# An antibody Fv against an L,D-transpeptidase domain

The starting design is an antibody Fv that sits across a helix and a neighbouring strand of an L,D-TPase catalytic domain-containing protein from Jeotgalibacillus. Nothing here is measured: both structures and outcomes are computed predictions.

Target sequence: MTLWIDVSVPKRELTLYDASEVIKRYPIAVGKMLTPTPRGNYMIVNKEENPGGPYGDMWMGLSKPHYGIHGTDNPASIGTEASQGCIRMYNEDAVELAYTVPLGTNVYIHN

Starting design: VH: EVQLVESGGDLVKPGGSLKLSCAASGFTFKKYYMSWVRQTPDKRLEWVATIGLGGRVKYYPDTVKGRFTISRDNAKNTLYLQMSSLKSEDTAMYYCTRTEPSYKKPNGPFDYWGQGTSVTVSS VL: NIMMTQSPSSLAVSAGEKVTMNCKSSQSLFFNNNGKNSLAWYQQKPGQSPKLLIYWASTRHSGVPDRFTGSGSGTDFTLTISSVQTEDLAVYYCHQHQLPSRSTFGGGTKLEIK

This is the structural model for those sequences.
């Protein structure tokens, strides 16, 4: 099993893969025009349960410092370009993803 | 004591619909993933649906995707399975199951099973 | 999907005998997050619903007698009953639960007591 994460910024969609097979697709929020979500290849380096506030129920830190995949206290923002650059998920989705993927999971963020 | 009690099984014609229910008690329902598993007349077991804690995350095998909808009401401690476009292959005993959250894995083993409710799809 | 193959399909033994039954998966069931295999065993006695015996390949569920032992890793798994009792008459199923989108059962092994 080779889990990895694909993030399409224009689609505002996060896809969990096992090798070439789609496991689950999640709607996300991405960064605003002036604070864009960084494109590149990263990995998940840490997790924090119940970080609270704008991070909601789960935080997954990326190998790019100060960026992460996390829950939200503003679920209406999901599907939009509303963040300061982090990837927002519904809280249930963020929790499930964090419990599914190990630390070191590759995250590919692209146009 | 953990109890899961299924209801709503019936005899239906092909193309028909049914809604199954599972009343849960003896545990904090909202803290567990819940699933439906069916046992066909040949005694084979087949997983048919899983639902996450808040009811947003749902999974189905291709055999039922688009025809079955799993849901939960955490205020009533009740799990549901809405079945539509029923086929003869859907004839089975339907079990409500609880997922053990050991090691924080969303799809763990099924640690408790109900008694089942029988669905027969026949002309 | 991950295919699960159980063998034998049935067997009959006398009470007190040792029983071994096998389960093979088409892919490794190893889960990197916890270093364990996503493999469970269930017992279904006549007229009853299935009950969890073993999970994570080798962990006994609460209340399961010590005579039941799960072992194996990767693609090859074994359920052993060290001294079969008359109440062990059942069908035994293995189950892989590696991902929430892919949950499959073996075809079962029927155990009869002579």
């Amino acid at each position: 099993m080779t889990l990895w994460i694909d993030v399409s910024v224009p689609k505002r969609e996060l896809t969990l893969y096992d090798a070439s097979e789609v496991i689950k697709r999640y709607p996300i929020a991405v960064g605003k025009m002036l604070t864009p979500t960084p494109r590149g290849n990263y990995m998940i380096v840490n997790k924090e349960e119940n970080p609270g506030g704008p991070y909601g129920d789960m935080w997954m830190g990326l190998s790019k410092p100060h960026y992460g995949i996390h829950g939200t206290d503003n679920p209406a923002s999901i599907g939009t370009e509303a963040s300061q650059g982090c990837i927002r998920m519904y809280n249930e989705d963020a929790v499930e993803l964090a419990y599914t993927v190990p630390l070191g999971t590759n995250v590919y963020i692209h146009n | 004591e953990v109890q899961l009690v299924e209801s709503g099984g019936d005899l239906v014609k092909p193309g028909g619909s049914l809604k199954l229910s599972c009343a849960a008690s003896g545990f904090t329902f909202k803290k567990y993933y819940m699933s439906w598993v069916r046992q066909t007349p040949d005694k084979r077991l087949e997983w048919v649906a899983t639902i996450g804690l808040g009811g947003r995350v749902k999974y189905y095998p291709d055999t039922v995707k688009g025809r079955f909808t799993i849901s939960r009401d955490n205020a009533k401690n009740t799990l549901y399975l809405q079945m539509s476009s029923l086929k003869s292959e859907d004839t089975a005993m339907y079990y409500c199951t609880r997922t053990e959250p050991s090691y924080k894995k969303p799809n763990g083993p099924f640690d408790y099973w109900g008694q089942g409710t029988s669905v027969t799809v026949s002309s | 999907n991950i295919m699960m193959t159980q063998s034998p399909s049935s067997l009959a033994v006398s009470a007190g005998e040792k029983v071994t039954m096998n389960c093979k998966s088409s892919q490794s069931l190893f889960f990197n997050n916890n270093g364990k295999n996503s493999l469970a065993w269930y017992q279904q006695k006549p007229g009853q619903s299935p009950k969890l015996l073993i999970y994570w390949a080798s962990t006994r569920h609460s209340g399961v007698p010590d005579r039941f032992t799960g072992s194996g890793s990767g693609t090859d798994f074994t359920l052993t009953i060290s001294s079969v009792q008359t109440e062990d008459l059942a069908v035994y199923y293995c189950h892989q639960h590696q991902l929430p989108s892919r949950s499959t059962f073996g075809g079962g092994t029927k155990l009869e007591i002579k």

Binder residues carry HC (heavy chain) or LC (light chain), and unprefixed residues belong to the target. Numbering is sequential along each chain.

CDR-H2 lies against the helix, with backbone hydrogen bonds to E92, a salt bridge from HC R56 to D93 and a hydrogen bond from HC Y59 to E96. CDR-H3 reaches Y99 and E49. The light chain rests on M1, I23 and P102, while LC R102 pairs with D18 and E21. Each round is compared with the working design, the best so far.

## The acidic patches and their neighbours

Does HC R56S/Y59K with LC N33G/R102T weaken or strengthen association with the target? It is predicted to weaken it greatly. No reliable pose emerges. Serine and threonine cannot replace the arginines' salt bridges, lysine lacks the ring that lay on K24 and E96, and glycine has no side chain to offer Y99, T100 or P102. Any of these could contribute.

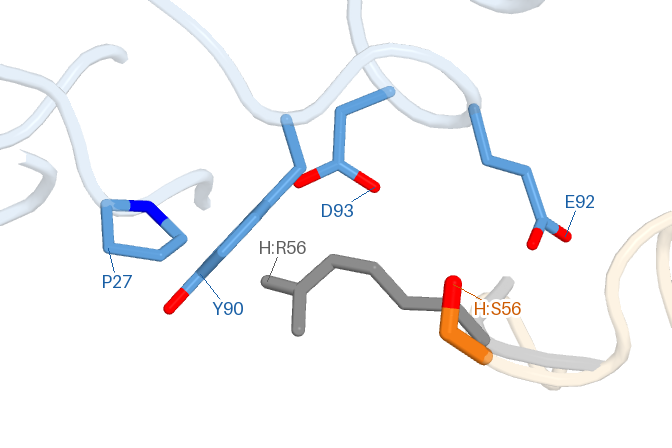
HC R56S is overlaid on the earlier pose near P27, Y90, E92 and D93, with the old side chain gray, the new one orange and target residues blue. Here and below, any dashes link polar atoms that lie close in one sampled model; a bond that most other predictions lack is treated as absent in the text.

How does binding shift, if at all, with HC Y59H/Y103G? It shifts upward in the prediction, and this becomes the working design. Histidine keeps the K24 contact and the E96 hydrogen bond, though it no longer packs against E96. HC 103 has no steady contact either way, but nearby HC K104 now lies against E49 and V95, and HC K105 against Y99. Glycine may let CDR-H3 settle closer.

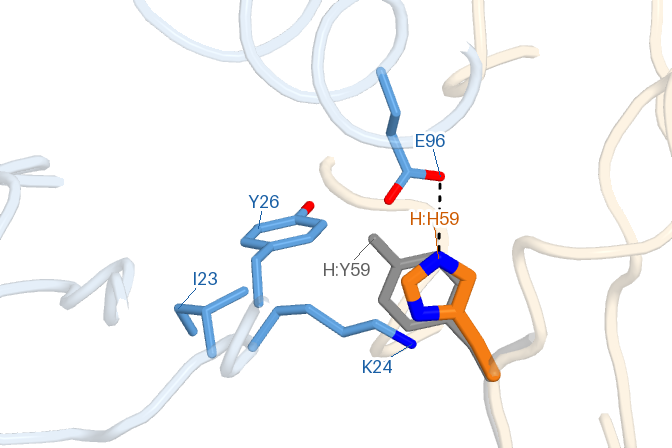
HC Y59H is shown with I23, K24, Y26 and E96.

Does LC S101A/R102N improve or worsen binding? It worsens predicted binding sharply. These CDR-L3 edits remove a faint touch on I23 and the salt bridges to D18 and E21. The pose shifts, and although the CDR-H3 lysines find new acidic partners, HC Y33 loses its hydrogen bond to E96 and CDR-H2 loses contacts with K24. The missing charge is a plausible cause.

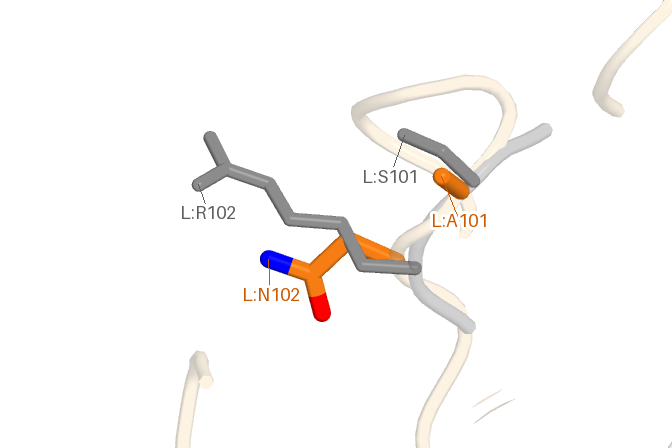
LC R102N and LC S101A are shown with the old binder overlaid on the new pose, with no target residue near enough to draw.

## The helix and the loop beyond it

Does HC Y33R with LC N33I/S101Y make the binder stick better? No, computed binding is far worse, with no dependable pose. HC Y33, in CDR-H1, loses the hydroxyl suited to E96. Isoleucine at LC 33 cannot make asparagine's hydrogen bonds to the backbone of Y99 and T100, and tyrosine adds bulk beside I23.

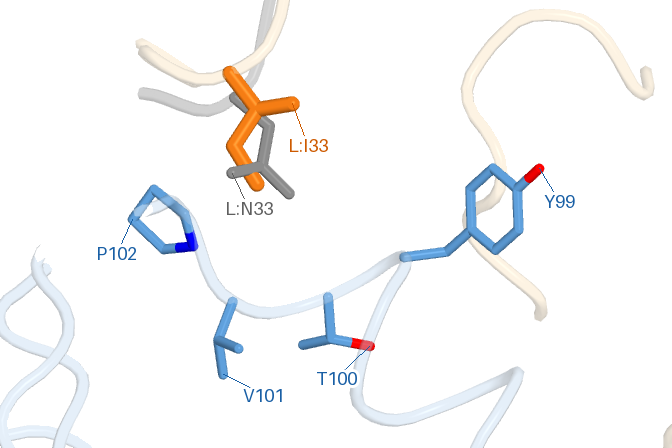
LC N33I is overlaid on the earlier pose beside Y99, T100, V101 and P102.

Is association weaker or stronger with HC Y33F/K58N and LC N33E/S101H? Much weaker, by prediction. Phenylalanine cannot hydrogen-bond to E96, and HC N58 only grazes K24, losing a backbone bond. LC E33 leaves its old partners for K47 and L103, while LC H101 packs against I23. These new contacts apparently do not compensate, and HC R56 and HC V57 also lose their backbone bonds to E92.

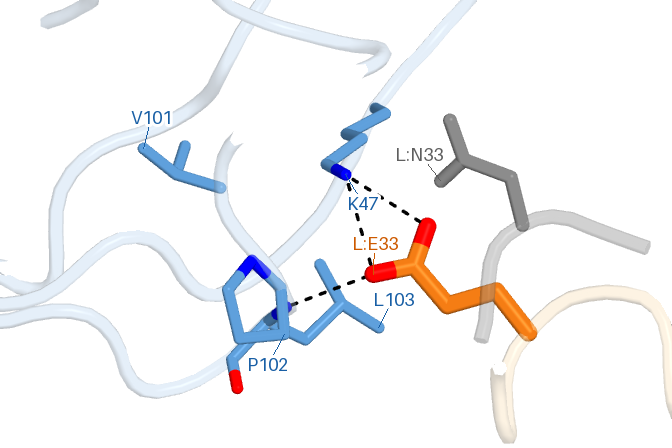
LC N33E is shown near K47, V101, P102 and L103, with the old binder overlaid on the new pose.

Which way does binding move with HC V57Y and LC L99E? Downward, in the model. Tyrosine keeps valine's contacts with E92 and E96, but glutamate gives up leucine's packing on M1 and I23, a greasy patch ill suited to a charge. The pose shifts, breaking the bond between HC Y33 and E96.

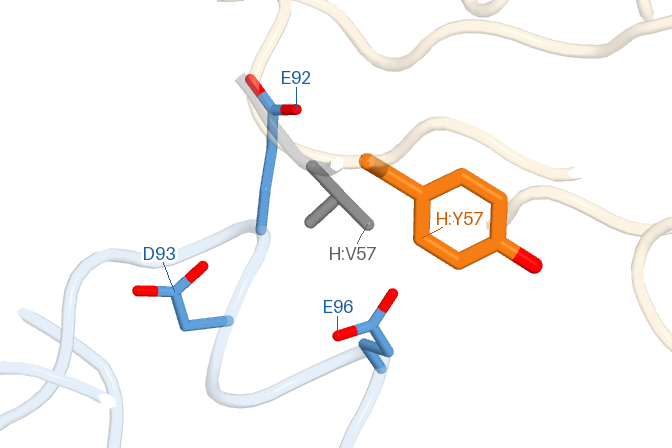
HC V57Y is shown with E92, D93 and E96.

Does HC Y33A/M34E/L53F with LC S101F help or hurt? It hurts predicted binding. HC F53 gains a backbone bond to E92 and packs on E92 and V95, and LC F101 reaches I23 and T100. However, alanine drops the E96 hydrogen bond, and HC K104 trades E49 for D57. HC 34 has no steady target contact, though a charge at this usually buried position could unsettle the fold.

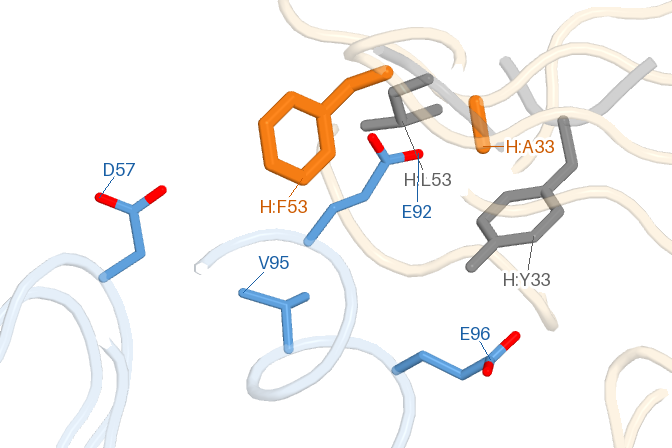
HC L53F and HC Y33A are shown with D57, E92, V95 and E96.

Will HC F29S/H59Y/P106F with LC N33T give a tighter grip? No, the modelled grip is far poorer, and no pose is convincing. HC 59 regains its original ring, but a large phenylalanine replaces the compact proline against E96 and Y99. Threonine may not reach the backbone that LC N33 bonded. HC F29 has no steady target contact but probably supports CDR-H1.

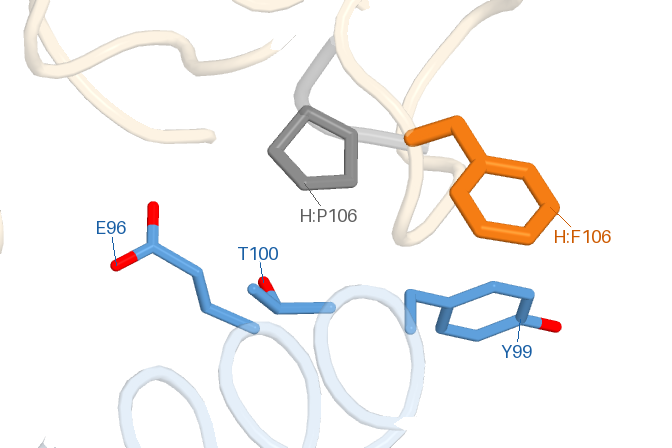
HC P106F is overlaid on the earlier pose beside E96, Y99 and T100.

## Where helix meets strand

Does HC V57E/K58E/K105V with LC L99W weaken or strengthen the association? The prediction is a severe weakening, without a settled pose. The glutamates bring negative charge toward E92, D93 and E96, which may repel them. Valine shortens the side chain that lay on Y99, and tryptophan may crowd M1 and I23.

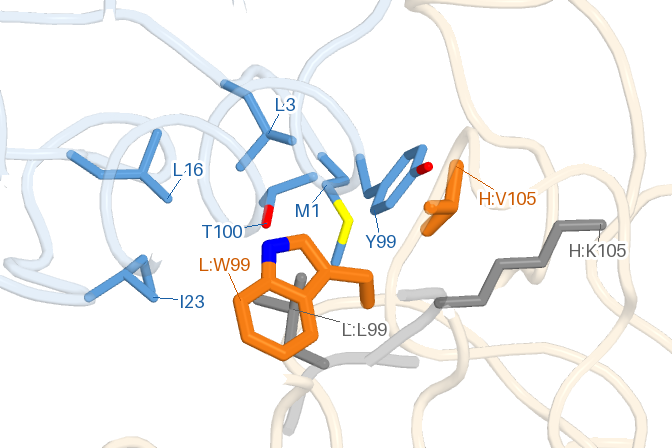
LC L99W and HC K105V are shown with M1, L3, L16, I23, Y99 and T100.

How does binding respond to HC V57N/H59Y/P106G with LC P100L? Predicted binding rises, and all of these edits enter the working design. HC N57 gives up contact with E92 but packs on K24 and E96 and hydrogen-bonds to D93 and E96; a neutral amide suits these acids. HC Y59, LC L100 and HC Y33 all gain packing on E96. HC G106 only brushes Y99, and HC R56 loses some contacts with E92 and D93. Closer packing around E96 may outweigh those losses.

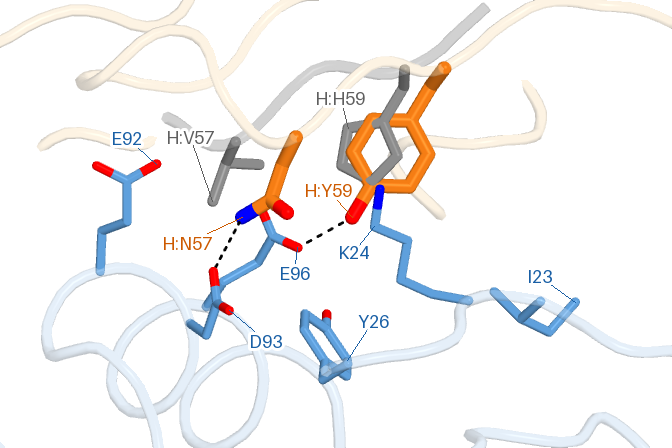
HC V57N and HC H59Y are shown with I23, K24, Y26, E92, D93 and E96.

Does HC L53F/K58T/P101F improve or worsen binding? It improves computed binding greatly and is carried forward. HC F53 makes a backbone bond to E92 and lies against Y99. HC F101 packs on E96 and Y99, where proline had no steady contact. HC 58 still only grazes K24, while HC G55 and HC R56 regain backbone bonds to E92. The rings probably cover the helix well, although HC L53F also belonged to an earlier losing combination.

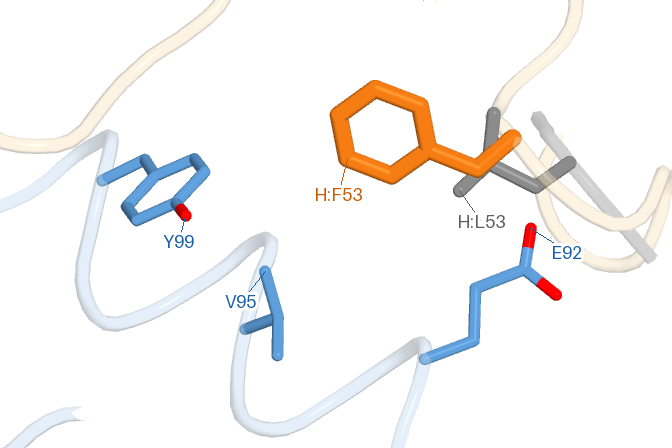
HC L53F is shown with E92, V95 and Y99.

## Around the centre and along the rim

Does HC Y33D/R56Q with LC F31L make the binder stick better? No, it is expected to bind far worse, and no trustworthy pose is found. Aspartate puts a like charge near E96, glutamine cannot form a salt bridge with D93, and leucine replaces the CDR-L1 ring resting on M1.

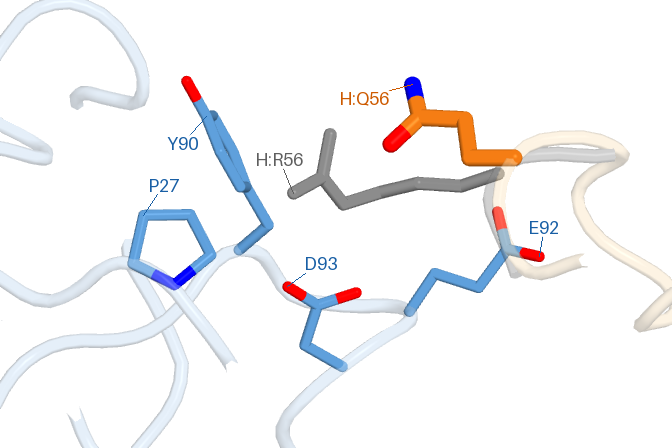
HC R56Q is overlaid on the earlier pose near P27, Y90, E92 and D93.

Does HC Y59R with LC N33S/R102K loosen or tighten the association? It loosens it greatly in the model. HC R59 loses E96 and scarcely meets K24, while LC S33 keeps the P102 contact. LC K102 retains a positive charge yet holds neither D18 nor E21, suggesting that arginine's reach and forked tip matter.

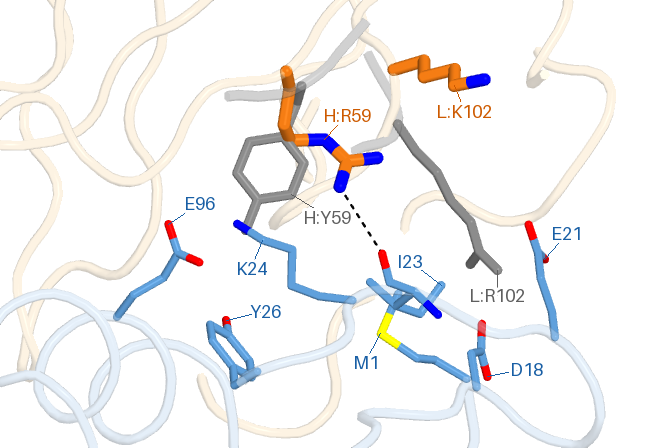
HC Y59R and LC R102K are shown with M1, D18, E21, I23, K24, Y26 and E96.

Does binding shift with HC S102T/G103K? Predicted binding stays about level, so the working design is unchanged. Threonine brushes Y99 as serine did. Lysine adds packing on K47, E49 and Y99, and the contacts do not explain why this brings no benefit.

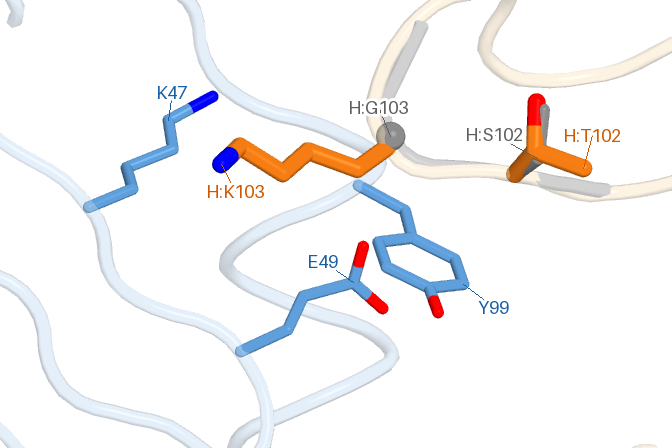
HC G103K and HC S102T are shown with K47, E49 and Y99.

Does HC Y33G/Y59K with LC L100F improve or worsen binding? It worsens modelled binding markedly. LC F100 keeps E96 and spreads onto L16, I23, K24 and T100, but neither HC G33 nor HC K59 holds the target, and HC F53 leaves Y99. The broader packing seems unable to replace the tyrosines' hydrogen bonds to E96.

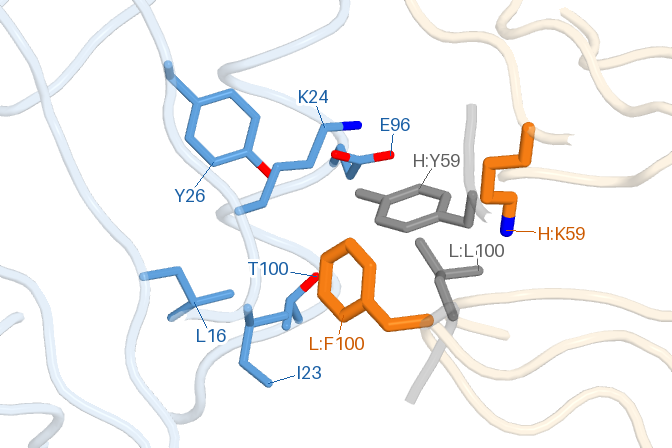
LC L100F and HC Y59K are shown with L16, I23, K24, Y26, E96 and T100.

## What this target wants

The best design carries HC L53F/V57N/K58T/P101F/Y103G/P106G and LC P100L, with HC 59 back to tyrosine. It is predicted to bind far better than the start, with a confidently modelled interface.

Final design: VH: EVQLVESGGDLVKPGGSLKLSCAASGFTFKKYYMSWVRQTPDKRLEWVATIGFGGRNTYYPDTVKGRFTISRDNAKNTLYLQMSSLKSEDTAMYYCTRTEFSGKKGNGPFDYWGQGTSVTVSS VL: NIMMTQSPSSLAVSAGEKVTMNCKSSQSLFFNNNGKNSLAWYQQKPGQSPKLLIYWASTRHSGVPDRFTGSGSGTDFTLTISSVQTEDLAVYYCHQHQLLSRSTFGGGTKLEIK

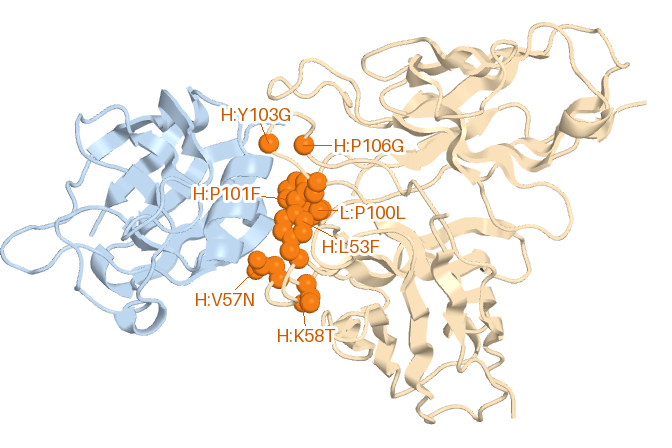
The final complex has the target in pale blue and the binder in pale orange, with side chains that differ from the start as orange spheres.

Every round combines edits, so individual preferences are inferences. The predictions favor surrounding E96 with hydrogen-bonding rings, HC Y33 and HC Y59 (where histidine is also tolerated), with LC L100 alongside. They favor phenylalanines at HC 53 and HC 101 against Y99, a neutral amide at HC 57, and a CDR-H2 backbone bonded to E92. Toward the edges, they favor HC R56 on D93, LC R102 on D18 and E21, LC N33 beside P102, and hydrophobic LC F31 and LC L99 over the M1 and I23 patch.

They disfavor combinations that replace either arginine, remove HC Y33, put lysine or arginine at HC 59, or add acids facing the helix or the hydrophobic patch. Extra contacts elsewhere do not appear to repay those losses.